Biochemist: What is the target, and where does the binder sit?

Structural biologist: It is an Mth938 domain-containing protein. The binder, a nanobody, is modelled against a helix, a strand and neighbouring loops.

Biochemist: The target sequence is: MASPKIKAVSWGRMEIPDVGDGKDFKLWPGGGREWDWSETGTQHRPGIQIADVEELVVNGATAIVLSRGFQNKLRVEPAVLEYLADKNVSIYIAETREAVTIYSKLAETTPVGGLFHSTC

The starting nanobody, numbered sequentially rather than by an antibody scheme, is: QVQLQESGGGLVQPGGSLRLSCAASGFTIRTSYMSWVRQAPGEGREWVSFIDWRVGDTYYADSVKGRFTIARDNVKNTLYLLMDSLKSDDTAVYYCAKITVNSNEPAKRYWGQGTQVTVSS

A model of the two together, with the target as the first chain:
């Protein structure tokens, strides 16, 4: 299953033809959806939680890209790193523009998933 | 070869202080996601503190917030945990840990043998 391509990213907006346009997204091999932080209660601090990444793993991602926002304000809870290590998954963590670049390159050859946050 | 060696544990009274050290070799702590994890008798591992290499952000479990400080010395390639106002609930084996990220390899966890901290009157 091919991971969705990200057409464009800017402050407050991502364009993902196979999924939609919006501010925040979960992407995985063969699909994606808008990432609604209220589903799990995620906040910039303490950050991305296990519940935010489980869907990516279940949907077959073997590499996962976690964007921290354009200003690196979105944290990643240490428990997420532990969880993903237990799943034998490659982990990439970066500012959002760099995260999009990493994801797009991986998507050419790898079942990549990602969490993308296009504001701070 | 990645190696982590913890030290600085011991017996301390409630309200006391300790500084734990983690000497790292085989990699550079400045460019790594580093953490302290503890395990009390009969319990699973509990993360205690974490430092994000890229932005230098520090994280603390609620149970230690305001009492513990994570720090690193990039020259000595050593991670520290400064523990103040120790309580009996802090009794555990403390481990230094590293997880590989931003690599084409699956994430891999490394941790050392641990150092015992015992808080009792």

Structural biologist: The target offers hydrophobic P78, L81, I91 and I93, acidic E82 and D86 on the helix, and basic R45, R68 and R75 in loops. All structures and effects here come from computed predictions, not measurements.

Biochemist: In which direction does R54N, in the binder's CDR2, push binding?

Structural biologist: Nowhere much, by prediction, so the starting design remains the current lead. Arginine forms a salt bridge with target E98, whereas asparagine only grazes target R68 and N72. That bridge seems dispensable.

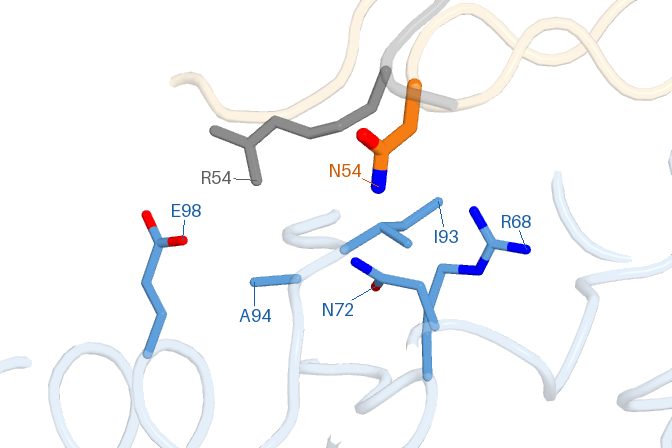
R54N beside target R68, N72 and E98, with the old side chain gray, the new one orange and target residues blue. The close-ups each come from a single predicted structure, whose polar contacts are dashed; the text follows the consensus of the predictions, so the two can differ.

Biochemist: Briefly, what is the expected effect of S103L/R109Y, in CDR3?

Structural biologist: It is expected to diminish binding greatly. S103's backbone hydrogen-bonds to target Y92, and R109 pairs with target E82 and D86. The candidate has no reliable pose; losing that charge pairing is a plausible cause, but neither replacement is isolated.

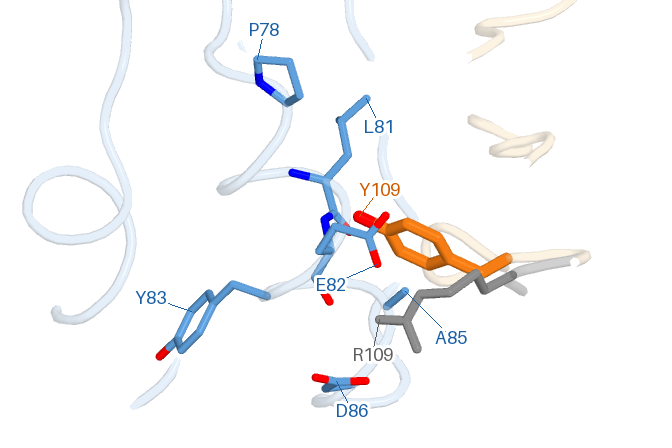
R109Y laid onto the earlier design's pose, near target E82, A85 and D86.

Biochemist: Would Y59D/V101M make the binder better?

Structural biologist: Probably not; predicted binding is far worse. Y59 in CDR2 rests against target R75 and P78, and V101 in CDR3 against target I91. Aspartate gives up aromatic surface and methionine needs more room, but without a dependable pose either explanation is conjecture.

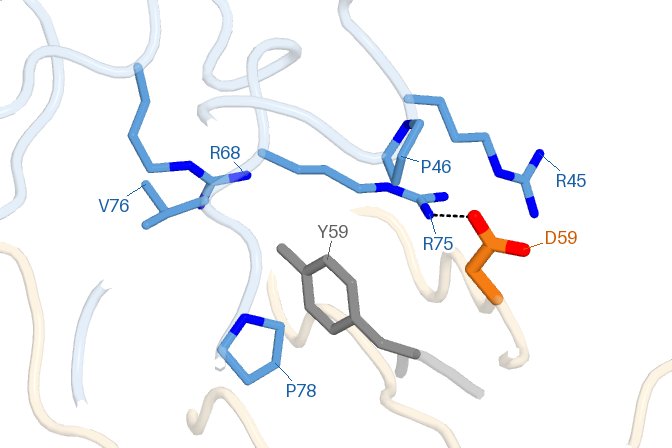
Y59D with target R45, R75 and P78.

Biochemist: If Y33K/A107Q were the only difference, would binding stay the same?

Structural biologist: No, it is predicted to fall sharply. Y33 in CDR1 covers target L81 and I93. A107 in CDR3 nestles against target A85 and I91, bonding backbone to backbone with V89. Long polar side chains presumably suit these hydrophobic spots poorly, though the candidate's placement is uncertain.

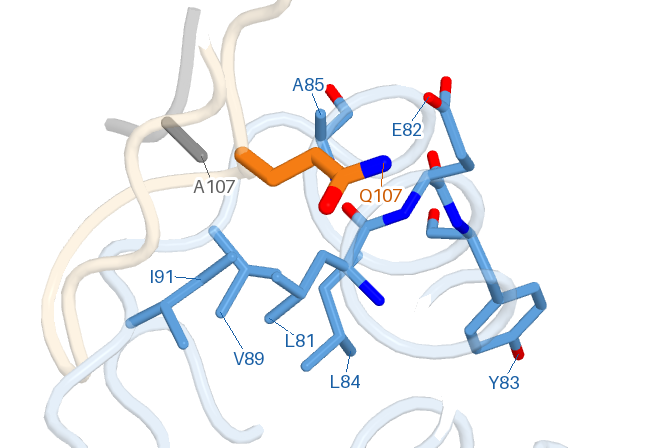
A107Q laid onto the earlier design's pose, near target A85, V89 and I91.

Biochemist: With E105D in CDR3, is binding tightened or loosened?

Structural biologist: Seemingly neither, in the model, so the current lead stays. Both residues hydrogen-bond to target S90 through their backbone, which probably explains why shortening the side chain matters little.

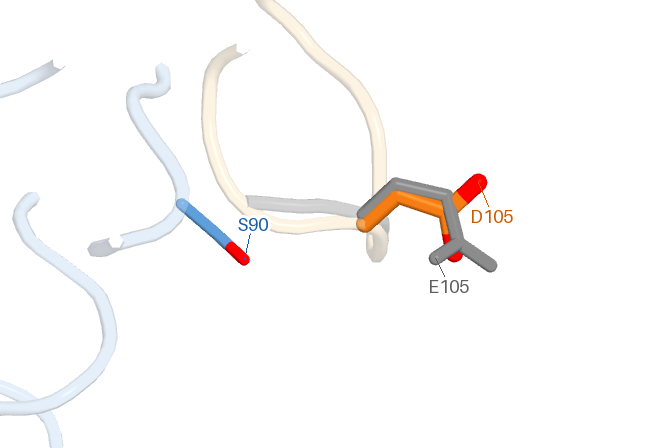
E105D with target S90.

Biochemist: Which way does S103T/E105P move binding?

Structural biologist: Downward, by prediction. Threonine keeps the backbone bond to target Y92, but proline, which lacks an amide hydrogen, only brushes target S90. Binder N104 also loses its hydrogen bond to target Y92, while binder N102 gains packing there. Either replacement could be responsible.

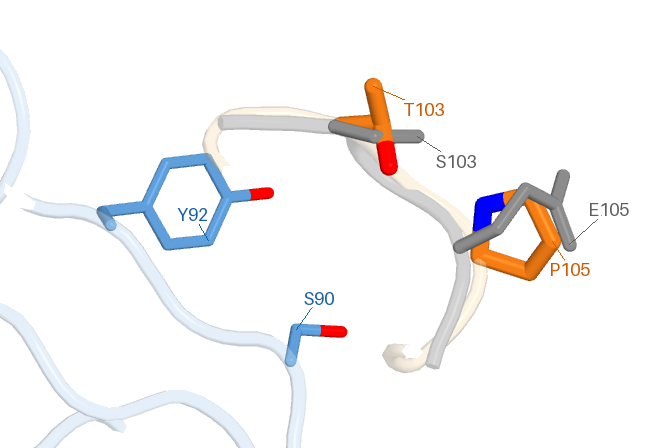
S103T/E105P with target S90 and Y92.

Biochemist: What should I expect from S103M alone?

Structural biologist: Enhanced predicted binding, making this the current lead. Methionine retains the backbone bond to target Y92, and binder N102 settles against that ring. The previous candidate gains that packing too, so it cannot fully explain the improvement.

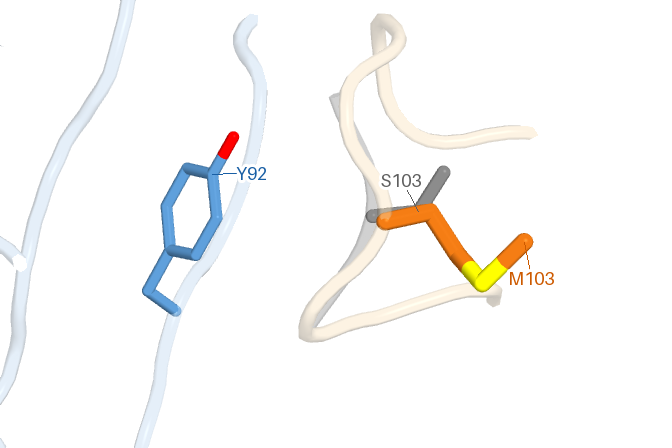
S103M with target Y92.

Biochemist: Would adding R30G/R54N improve the binder?

Structural biologist: Probably not; it is computed to be far worse, with no trustworthy pose. R54N removes the bridge to target E98, a loss tolerated earlier, so suspicion falls on R30G or the combination. R30 has no steady target contact, but glycine might make CDR1 too flexible.

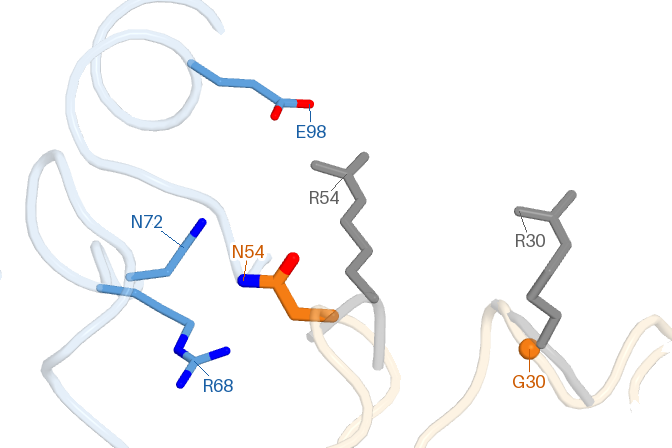
R30G/R54N laid onto the earlier design's pose, with target R68, N72 and E98.

Biochemist: If R54N/I99Y were the only change to the current lead, would binding hold steady?

Structural biologist: No, it is predicted to increase greatly, and both replacements join M103 in the current lead. In CDR3, tyrosine keeps isoleucine's packing against target L81 and E82 and adds a hydrogen bond to E82. N54 trades the bridge to target E98 for a hydrogen bond to target R68.

Binder V101 gains packing against target I93, and binder K108 against target A85 and N88, while some polar links to target R68, R75 and Y92 disappear. Since R54N alone looks neutral in the starting design, tyrosine is the likelier contributor, though the two may cooperate.

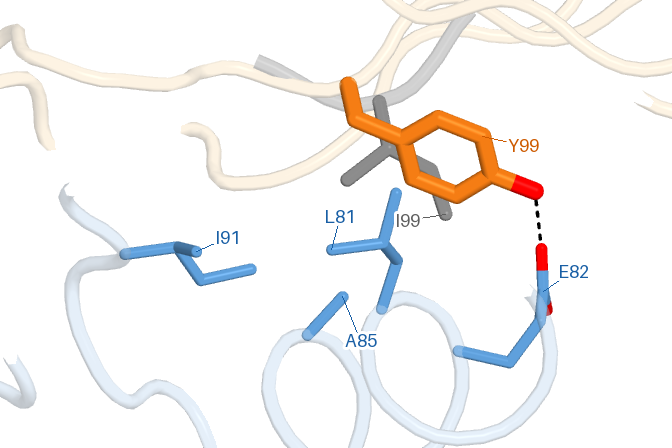
I99Y with target L81, E82, A85 and I91.

Biochemist: Does Y99V tighten or loosen binding?

Structural biologist: It loosens it severely in the prediction, leaving no convincing pose. Valine cannot supply tyrosine's hydrogen bond to target E82 and is probably too short to cover target L81 well.

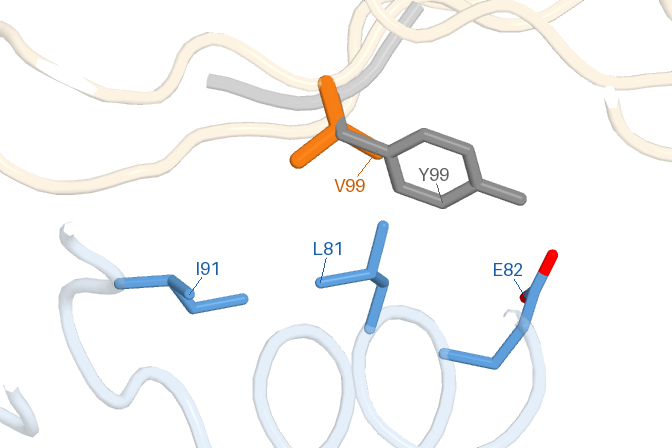
Y99V with target L81, E82 and I91.

Biochemist: Where does F50Y/Y99F take binding?

Structural biologist: Far downward, as modelled. F99 keeps the packing but loses the hydrogen bond to target E82. In CDR2, F50 touches target P78 and L81, whereas Y50 touches only P78. The pose shifts, gaining contacts with the target's loop arginines but losing some with its strand, including binder N102's backbone bond to target I91. Removing one hydroxyl or adding the other could be the cause.

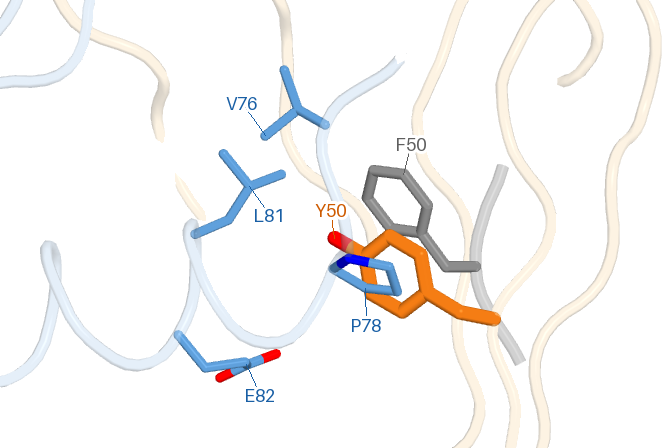
F50Y with target V76, P78, L81 and E82.

Biochemist: In short, what is expected of Y99L/M103F?

Structural biologist: Greatly diminished binding is expected. Leucine cannot hydrogen-bond to target E82 as tyrosine does, and phenylalanine puts a rigid ring where methionine skims target Y92. The candidate cannot be placed reliably, so their separate effects are unclear.

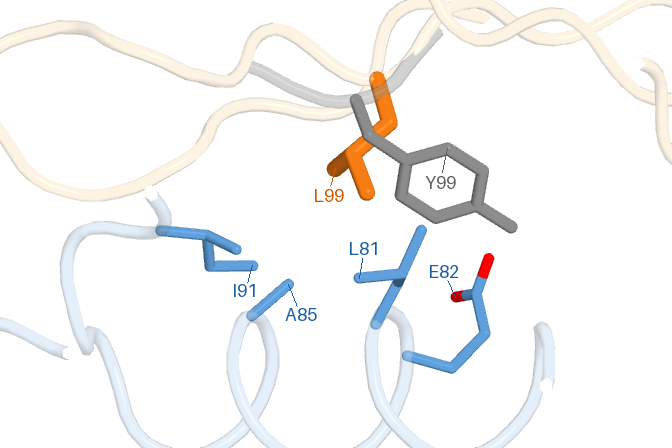
Y99L with target L81, E82, A85 and I91.

Biochemist: Would Y99I/M103T make a better binder?

Structural biologist: Probably not; the prediction is much worse. Isoleucine still lies against target L81 and E82, without the hydrogen bond. Threonine regains a backbone bond to target Y92, but packing is lost elsewhere at target A85, Y92 and I93. This pair alone cannot tell us which replacement costs more.

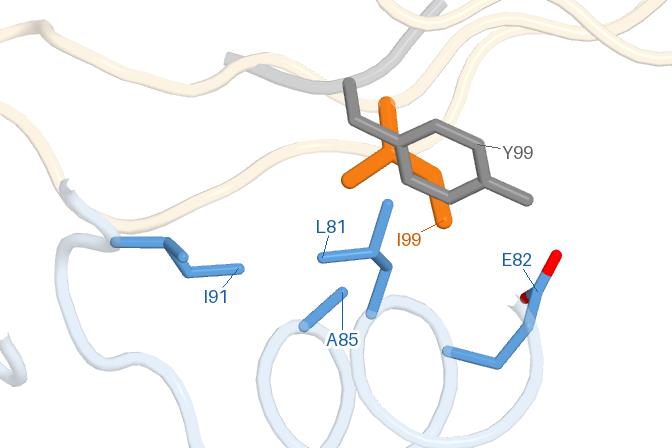
Y99I with target L81, E82, A85 and I91.

Biochemist: With only V55G, in CDR2, would binding remain the same?

Structural biologist: No, predicted binding drops steeply. Valine leans on target R68, while glycine makes no lasting contact. The likely cost is lost packing, perhaps along with a floppier loop.

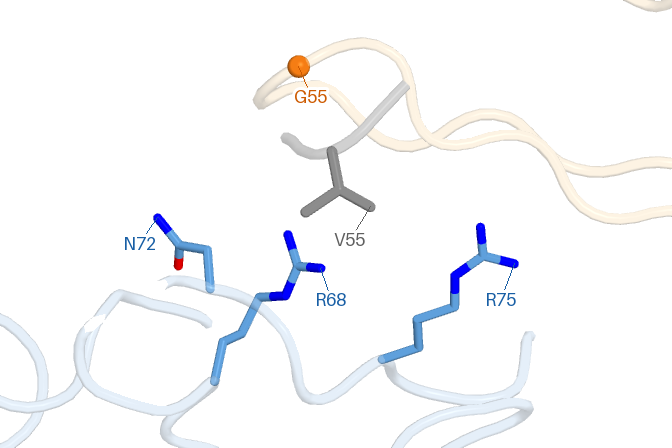
V55G with target R68, N72 and R75.

Biochemist: Is binding tighter or looser with M103T alone?

Structural biologist: Much looser, by prediction. Methionine hardly touches target Y92, whereas T103's backbone and binder N104 both hydrogen-bond to it. However, binder N102 loses its packing there, and binder K108 its packing against target A85 and N88. Methionine may support a favorable CDR3 shape that the added bonds cannot make up for. This replacement could also account for the Y99I/M103T result.

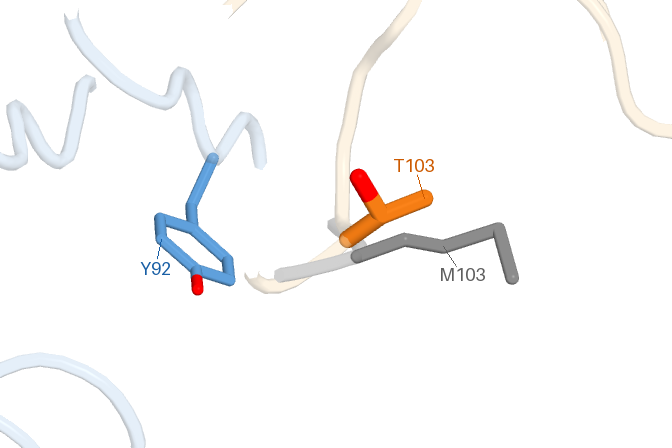
M103T with target Y92.

Biochemist: Which design comes out best overall?

Structural biologist: The one carrying R54N/I99Y/S103M, with a confidently modelled interface and far better predicted binding than the start. Its sequence is: QVQLQESGGGLVQPGGSLRLSCAASGFTIRTSYMSWVRQAPGEGREWVSFIDWNVGDTYYADSVKGRFTIARDNVKNTLYLLMDSLKSDDTAVYYCAKYTVNMNEPAKRYWGQGTQVTVSS

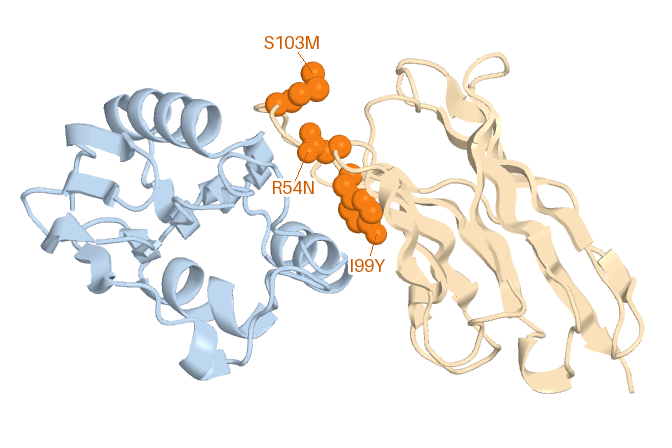
The final complex, with the target pale blue, the binder pale orange and the side chains changed by R54N/I99Y/S103M as orange spheres.

Biochemist: So what does this target want from a binder?

Structural biologist: The predictions favor aromatic cover over target P78 and L81, supplied by binder Y33, W47, F50 and Y59, plus a tyrosine at 99 that both packs and hydrogen-bonds to target E82. Along the target's strand, they favor compact, hydrophobic V101 and backbone pairing through N102, with M103 and K108 apparently helping CDR3 sit well. Charges are complementary: binder R109 meets target E82 and D86, while binder D52 and D57 meet the target's loop arginines, alongside polar N54 and hydrophobic V55.

They disfavor valine at binder position 99, glycine at 55 and threonine in place of M103. Paired replacements also caution, less specifically, against putting charges at 33 or 59, enlarging A107 or removing R109's charge. Above all, they discourage gaining hydrogen bonds at the expense of packing.